The starting design is a nanobody (VHH) that sets all three of its binding loops, CDR1 to CDR3, against a DUF6922 domain-containing protein from the Patescibacteria group.

Target: MIKQSKAKLDKTLFWDIDINDLDFKKNTRFIVSRVLQWGDMEDYQQIKKYYGLSKIKNIAPKVKYLDRKSLNFWSQVFNIPKNKFLCFKTHLNKKQSAFLAR

Starting design: QVQLQESGGGLVQPGGSLRLSCAASGRTLSFHPVGWFRQAPGKGREFVASINMYDGSTDYTDSVKGRFTISRDNAKNTMYLQMNNLKPEDTATYYCARGRGMGAGYLPEDYSHWGQGTQVTVSS

Backbone model:
Amino acid sequence: MIKQSKAKLDKTLFWDIDINDLDFKKNTRFIVSRVLQWGDMEDYQQIKKYYGLSKIKNIAPKVKYLDRKSLNFWSQVFNIPKNKFLCFKTHLNKKQSAFLAR
Amino acid sequence: QVQLQESGGGLVQPGGSLRLSCAASGRTLSFHPVGWFRQAPGKGREFVASINMYDGSTDYTDSVKGRFTISRDNAKNTMYLQMNNLKPEDTATYYCARGRGMGAGYLPEDYSHWGQGTQVTVSS
């Protein structure tokens, strides 16, 4: 049955779980995190419609991983400074290590 | 879900040209990088070229710079690789791929969707 989804997301975002176990109401933070990390704009529009911008903006800074381009993009879209994102410190530390290792 | 299908491979003499196509279906190619990888027998997949579907920026591996051009036709939901001045070392199966996220670079692990591949053979 379709109780889990009124948002049509790319199923490949959930490669590591059985998508039938996904509950859009109970797993909000997980779903929003996946879309901000790896979704396309179509996925974002779907969760924006389903959850609303306010809820997404509350979750976005708490996402544990965003690559540098995604961090910059969502910081601008949500008008939230990059240094308010949890993952900002991770990029500073990895920048120094990745530079030396690459 | 996005599905990718390559076409345009074939047999060509050194110095020749081919144009590969990557047709997408299911979803519009937008936002994430889309790119070409190639795999010679017994080797891993290696990065060839990519185009960022958000801002149009391109990247190429050094051995193809000046010879290969990646482009897109958004109306046809299709990406292209124009290959000029082909050399025997360009012989490989060429794969179209879509990045897992905006930060997808040159590693195959950065890409979540792959086509079936098209064979390019450069031989006298």
């Amino acid at each position: 049955m379709i109780k889990q989804s009124k948002a049509k997301l790319d199923k490949t975002l959930f490669w590591d779980i059985d998508i039938n176990d996904l509950d859009f109401k109970k797993n909000t933070r997980f779903i929003v995190s996946r879309v901000l990390q790896w979704g396309d704009m179509e996925d974002y529009q779907q969760i924006k419609k389903y959850y609303g911008l306010s809820k997404i903006k509350n979750i976005a800074p708490k996402v544990k991983y965003l690559d540098r381009k995604s961090l910059n993009f969502w910081s601008q879209v949500f008008n939230i400074p990059k240094n308010k994102f949890l993952c900002f410190k991770t990029h500073l530390n990895k920048k120094q290590s990745a530079f030396l290792a690459r | 879900q996005v599905q990718l299908q390559e076409s345009g491979g074939g047999l060509v003499q050194p110095g020749g040209s081919l144009r590969l196509s990557c047709a997408a279906s299911g979803r519009t190619l937008s936002f994430h990088p889309v790119g070409w990888f190639r795999q010679a027998p017994g080797k891993g997949r290696e990065f060839v070229a990519s185009i960022n579907m958000y801002d149009g920026s391109t990247d190429y591996t050094d051995s193809v710079k000046g010879r290969f051009t990646i482009s897109r036709d958004n109306a046809k939901n299709t990406m292209y690789l124009q290959m000029n001045n082909l050399k025997p070392e360009d012989t490989a199966t060429y794969y179209c791929a879509r990045g897992r996220g905006m930060g997808a670079g040159y590693l195959p692990e950065d890409y979540s969707h792959w086509g079936q591949g098209t064979q390019v053979t450069v031989s006298s």

Numbering is sequential along each chain, not by an antibody scheme. In CDR1, R27 forms salt bridges with target D40 and D43, F31 rests against target D40, M41 and F73, and H32 hydrogen-bonds to the target backbone at W38 and G39. Y54 in CDR2 and M102 in CDR3 also meet target F73, while CDR3's R98 and G103 engage target D40 and D67, respectively.

All structures and outcomes here are computed predictions, untested by experiment. Every replacement is in the binder and is made on the current lead, the best design so far.

## Design 1

Q: Binder F31 touches target D40, M41 and F73, R98 pairs with target D40, and the G103 backbone bonds to target D67. What do F31G, R98A and G103D do together?

A: The design ranks far lower than the start, with no reliable pose. Losing a ring and a salt bridge while adding an acid near target D67 could each contribute.

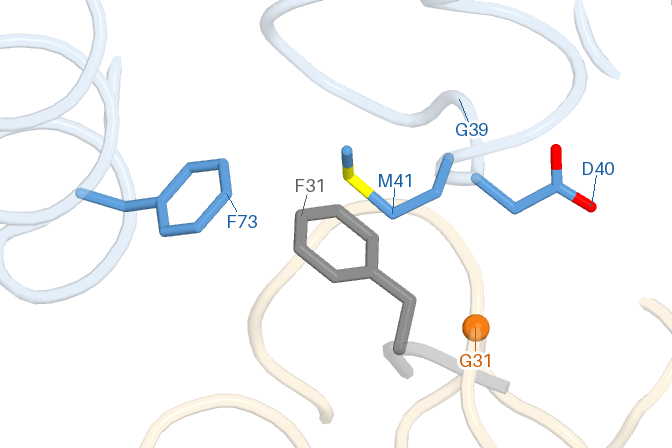
F31G beside target D40, M41 and F73, with the old side chain gray, the new orange and target residues blue. The close-ups each come from a single predicted structure, whose polar contacts are dashed; the text counts only contacts that most of the models share.

## Design 2

Q: What follows from E109S, at a CDR3 position with no lasting target contact?

A: The modelled interface improves, and this becomes the current lead. S109 makes no steady contact either. Elsewhere, binder T28 gains hydrogen bonds to target E42 and the F31 backbone gains one to target D40, while R27 loses its bridge to D40. Removing negative charge may suit this acidic site, though no direct contact explains the gain.

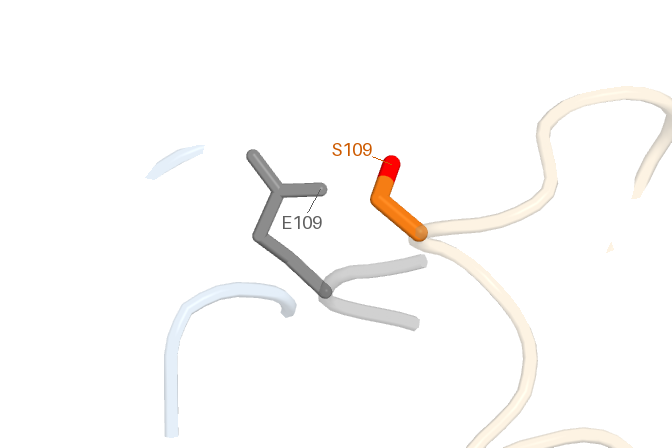
E109S, with no target residue near enough to draw.

## Design 3

Q: Binder F31 and M102 both lean on target F73 and W74, and H32 bonds to the target backbone. How do F31L, H32I and M102S fare?

A: They are computed to be strongly unfavorable, and the binder's placement becomes uncertain. Isoleucine cannot make histidine's side-chain hydrogen bonds, and serine offers little nonpolar surface, but the effects cannot be separated.

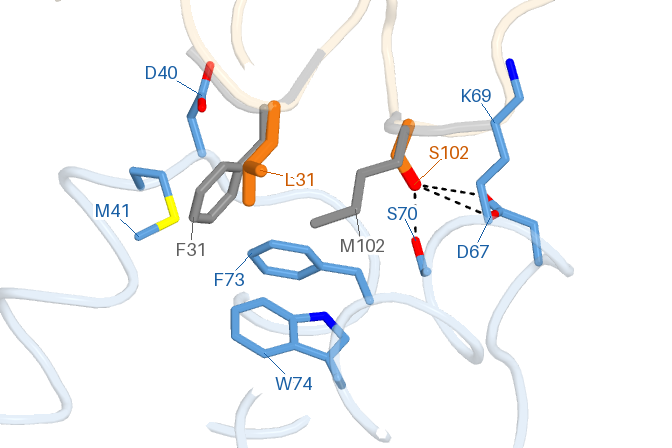
F31L and M102S among target M41, S70, F73 and W74.

## Design 4

Q: What about F31Q, H32F and D110A? The first two alter the same CDR1 contacts, while binder D110 has no regular target partner.

A: This design ranks far below the current lead, and no dependable pose emerges. Glutamine may be too polar for target M41 and F73, and a phenylalanine ring cannot supply histidine's hydrogen bonds.

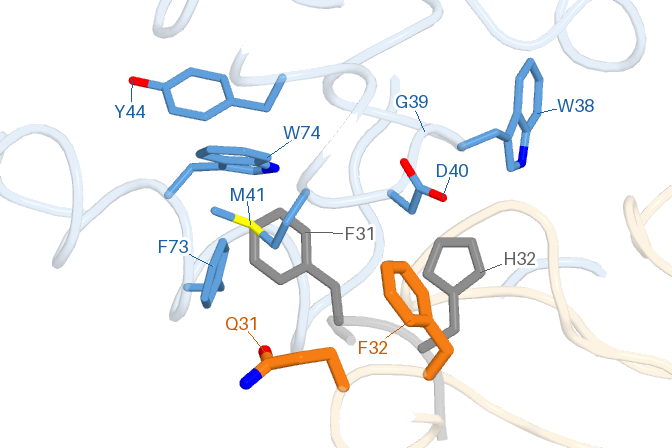
F31Q and H32F near target W38, G39, M41 and F73.

## Design 5

Q: Binder H32 hydrogen-bonds to the backbone of target W38 and G39. What does H32R do alone?

A: The modelled interface deteriorates sharply, leaving no trustworthy pose. Arginine can donate hydrogen bonds too, so histidine's compact shape or lack of a full charge probably matters.

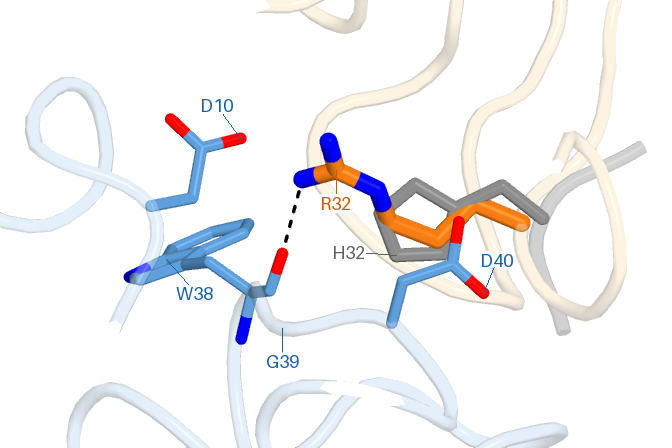
H32R beside target W38, G39 and D40.

## Design 6

Q: Binder F31 and Y54 share target M41 and F73, while G101 has no consistent contact. What comes of F31L, Y54W and G101A?

A: The design ranks higher and becomes the current lead, carrying these replacements along with E109S. L31 and W54 both still meet M41 and F73, although position 31 loses target W74. A101 grazes target Q37, W38 and D67. Binder M102 gains contact with target K69, and S30 loses its contact with M41. A smaller leucine and larger tryptophan may fit the patch better together, but no single replacement can take the credit.

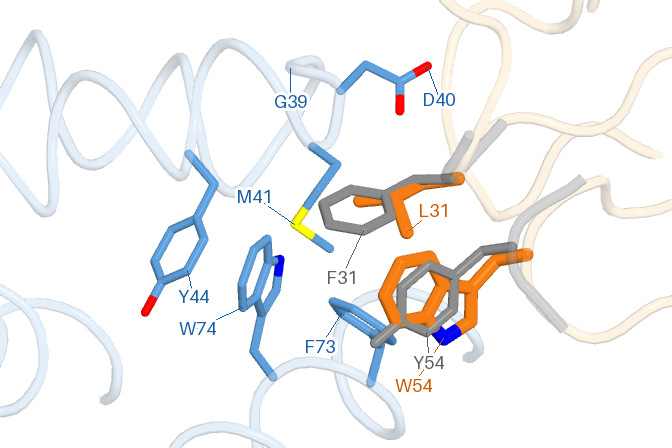
F31L and Y54W around target M41, F73 and W74.

## Design 7

Q: Binder R27 now bridges to target D10, E42 and D43, while L31 and W54 cover target M41 and F73. Where do R27A, L31H and W54Y leave the design?

A: It ranks far lower and cannot be placed with confidence. Tyrosine at 54 is tolerated in earlier leads, so suspicion falls more on the lost charge or the polar histidine.

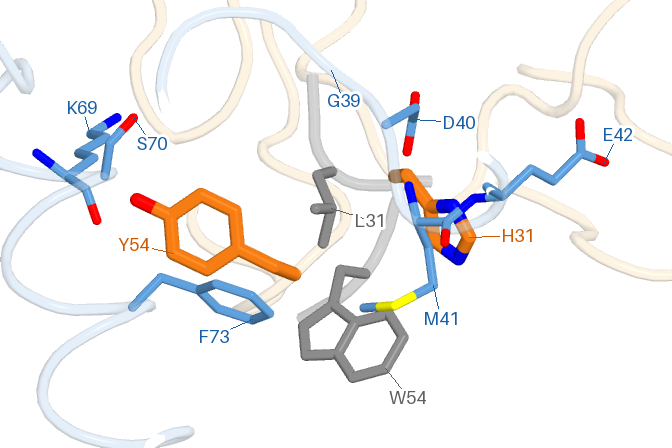
L31H and W54Y laid onto the earlier pose, near target M41 and F73.

## Design 8

Q: What is the effect of R27L alone, at the arginine facing target D10, E42 and D43?

A: It is computed to be highly unfavorable, with no clear binding arrangement. Leucine keeps some bulk but forms no salt bridges, which suggests this acidic cluster needs a positive partner.

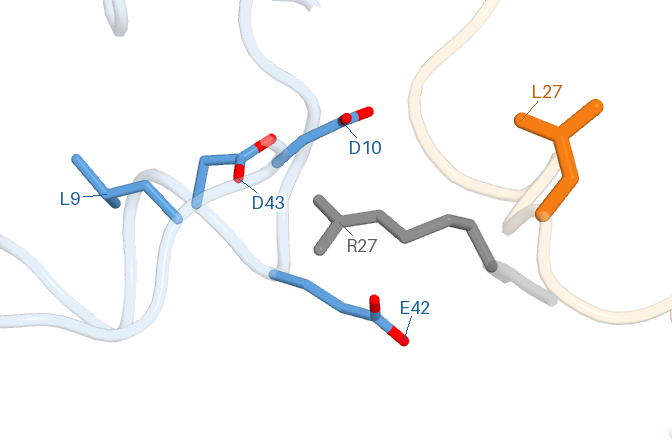
R27L overlaid on the earlier pose, with target D10, E42 and D43.

## Design 9

Q: Binder T28 hydrogen-bonds to target E42. How does T28Y compare?

A: The modelled interface deteriorates greatly. Y28 finds no steady partner, although binder Q1 now touches target D10. Tyrosine retains a hydroxyl but probably holds it too far out to make threonine's bond.

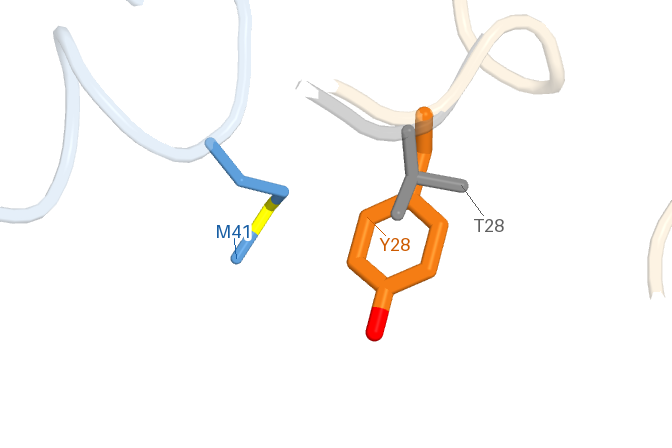
T28Y near target M41, with the old binder laid onto the new pose.

## Design 10

Q: Binder L31 lies against target M41 and F73, H32 bonds to target W38 and G39, and G105 has no stable contact. What happens with L31F, H32R and G105S?

A: The combination ranks far lower. Yet F31 regains target W74, R32 keeps the backbone bonds, and S105 reaches target A98 and F99. Binder S30 and S57 also gain hydrogen bonds, while M102 loses W74. These contacts do not explain the drop, though H32R is a plausible cause given its result alone.

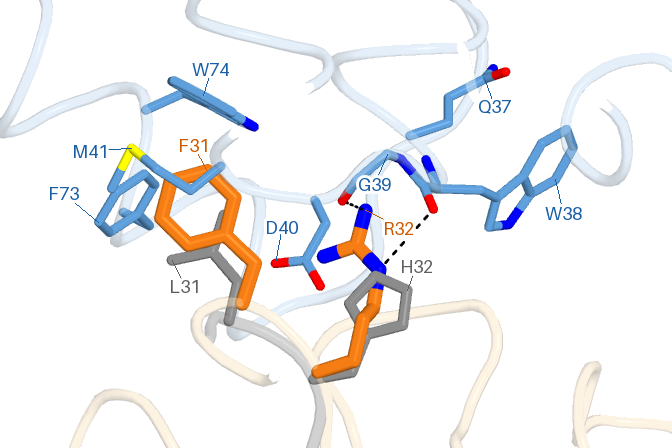
L31F and H32R with target W38, G39, M41 and F73.

## Design 11

Q: Binder R100 in CDR3 only brushes target W38. What does R100K do?

A: It is computed to be very unfavorable, and the pose becomes unreliable. The charge is unchanged, and so light a contact gives no clear explanation.

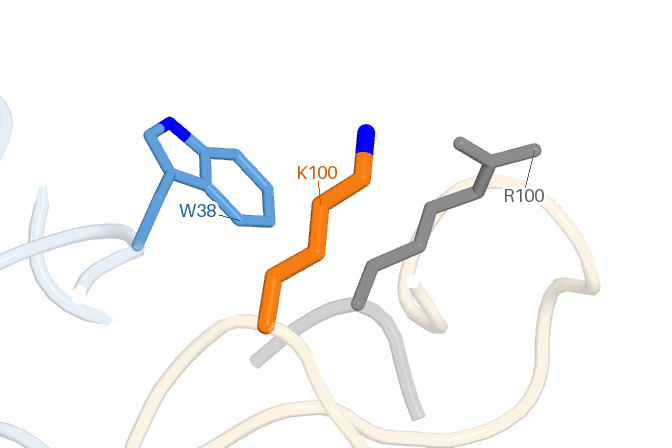
R100K next to target W38.

## Design 12

Q: The backbone of binder G103 hydrogen-bonds to target D67. How does G103I fare?

A: It ranks far beneath the current lead, without a convincing pose. A branched side chain may crowd the target or prevent a loop shape that glycine allows.

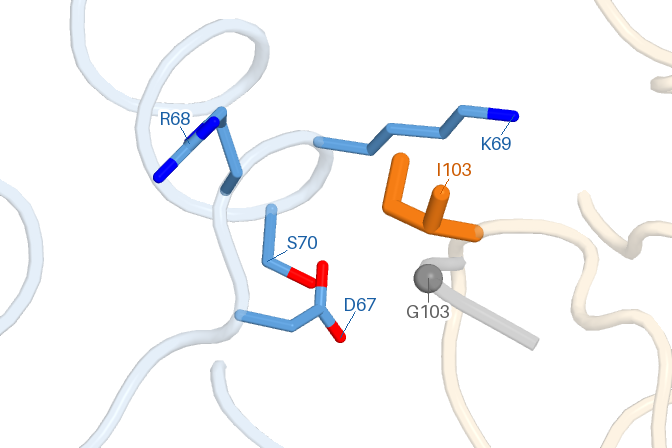
G103I laid onto the earlier pose, beside target D67, K69 and S70.

## Design 13

Q: Binder S30 bonds to target D40 through its backbone. What results from S30A?

A: The modelled interface deteriorates markedly, and no placement is secure. Alanine has the same backbone groups, so that bond does not explain the result. The serine hydroxyl may help shape CDR1.

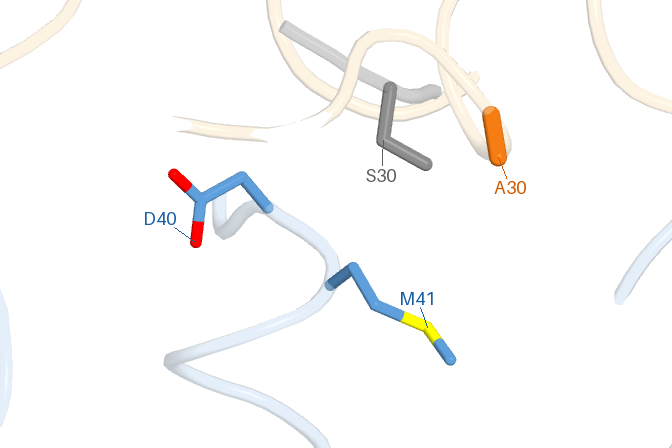
S30A alongside target D40 and M41.

## Design 14

Q: Binder R27 and T28 both engage target E42, while M102 lies along target K69, S70, F73 and W74. What about R27W, T28L and M102R?

A: Together they are computed to be strongly unfavorable, with the pose unresolved. Putting nonpolar side chains by acids and a charge by a largely aromatic patch probably mismatches both areas.

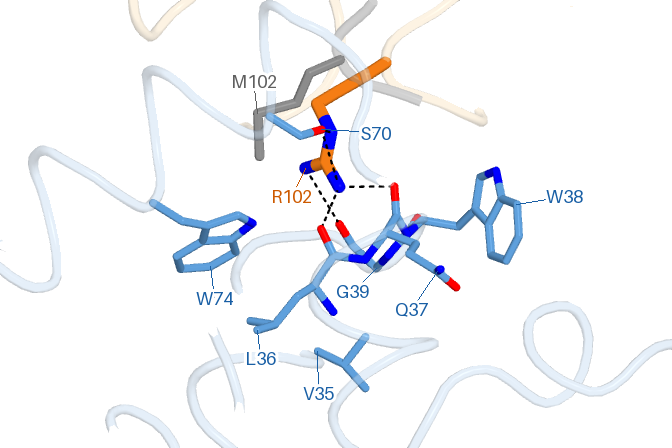
M102R near target Q37, W38, S70 and W74.

## Design 15

Q: What does G103R do at the glycine whose backbone bonds to acidic target D67?

A: The design ranks far lower and has no well-defined pose. As with isoleucine, limited room or loop geometry is a likely cause, outweighing any attraction between the charges.

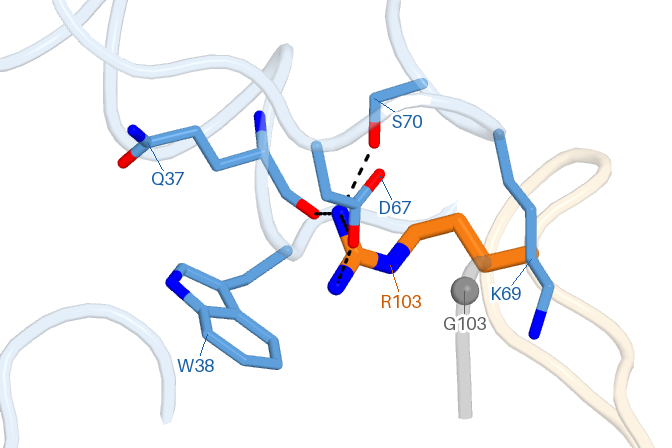
G103R with target W38, D67, K69 and S70.

## Design 16

Q: Binder R27 pairs with the target's acidic cluster, M102 meets target F73 and W74, and G103 bonds to target D67. How do R27S, M102F and G103V compare?

A: The modelled interface deteriorates severely, and the binder's position is left in doubt. Earlier single replacements point to the loss of R27 and G103, so phenylalanine at 102 cannot be judged separately.

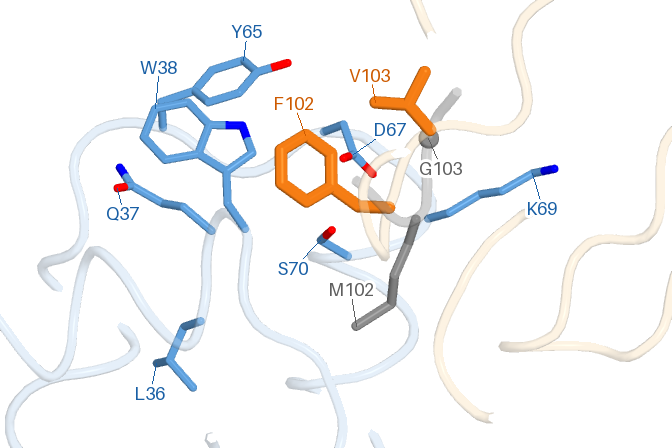
M102F and G103V overlaid on the earlier pose, near target W38, D67 and S70.

## Design 17

Q: Binder T28 bonds to target E42, L31 touches target D40, M41 and F73, and R98 bridges to D40. What follows from T28N, L31Y and R98G?

A: This design ranks much lower, with no credible pose. Altered hydrogen-bond geometry, a bulkier and more polar position 31, and the missing salt bridge may all play a part.

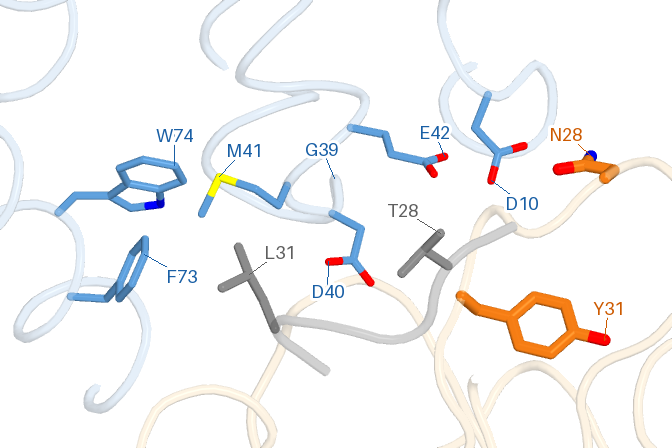
L31Y and T28N laid onto the earlier pose, with target D40, M41, E42 and F73.

## What this target wants

The best design overall is design 6, carrying F31L, Y54W, G101A and E109S. It ranks far higher than the start, and its interface is predicted with moderate confidence.

Final design: QVQLQESGGGLVQPGGSLRLSCAASGRTLSLHPVGWFRQAPGKGREFVASINMWDGSTDYTDSVKGRFTISRDNAKNTMYLQMNNLKPEDTATYYCARGRAMGAGYLPSDYSHWGQGTQVTVSS

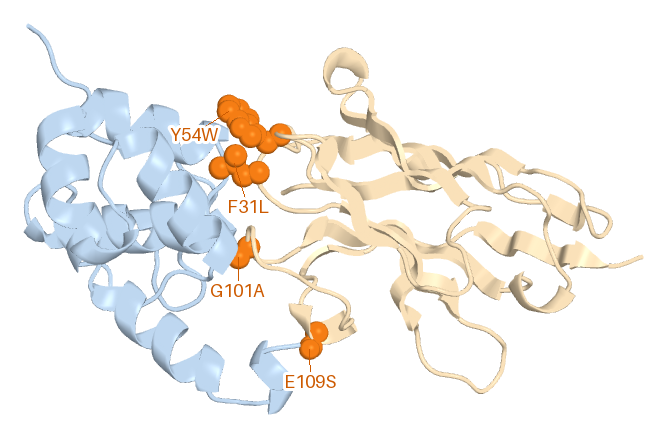
The whole final complex, with the target pale blue, the binder pale orange and the side chains changed from the start as orange spheres.

Against the target's acids, the predictions favor positive charge and short hydrogen-bonding side chains. Binder R27 pairs with target D10, E42 and D43, T28 bonds to target E42, and R98 pairs with target D40, although R98 is never replaced alone. Serine is also preferred to glutamate at binder position 109, outside the steady contacts.

Around target M41, F73 and W74, they favor nonpolar or aromatic binder residues: leucine or phenylalanine at 31, tryptophan or tyrosine at 54, and methionine at 102. This evidence comes from combined replacements, with leucine and tryptophan appearing alongside A101 in the best design.

Where backbone hydrogen bonds carry the interface, the predictions favor keeping binder S30, H32 and G103. They argue against removing the charge at 27, placing a large ring at 28, lengthening 32 to arginine or adding bulk at 103. Even mild replacements such as S30A and R100K rank far lower, so a side chain with little target contact is not necessarily free to change.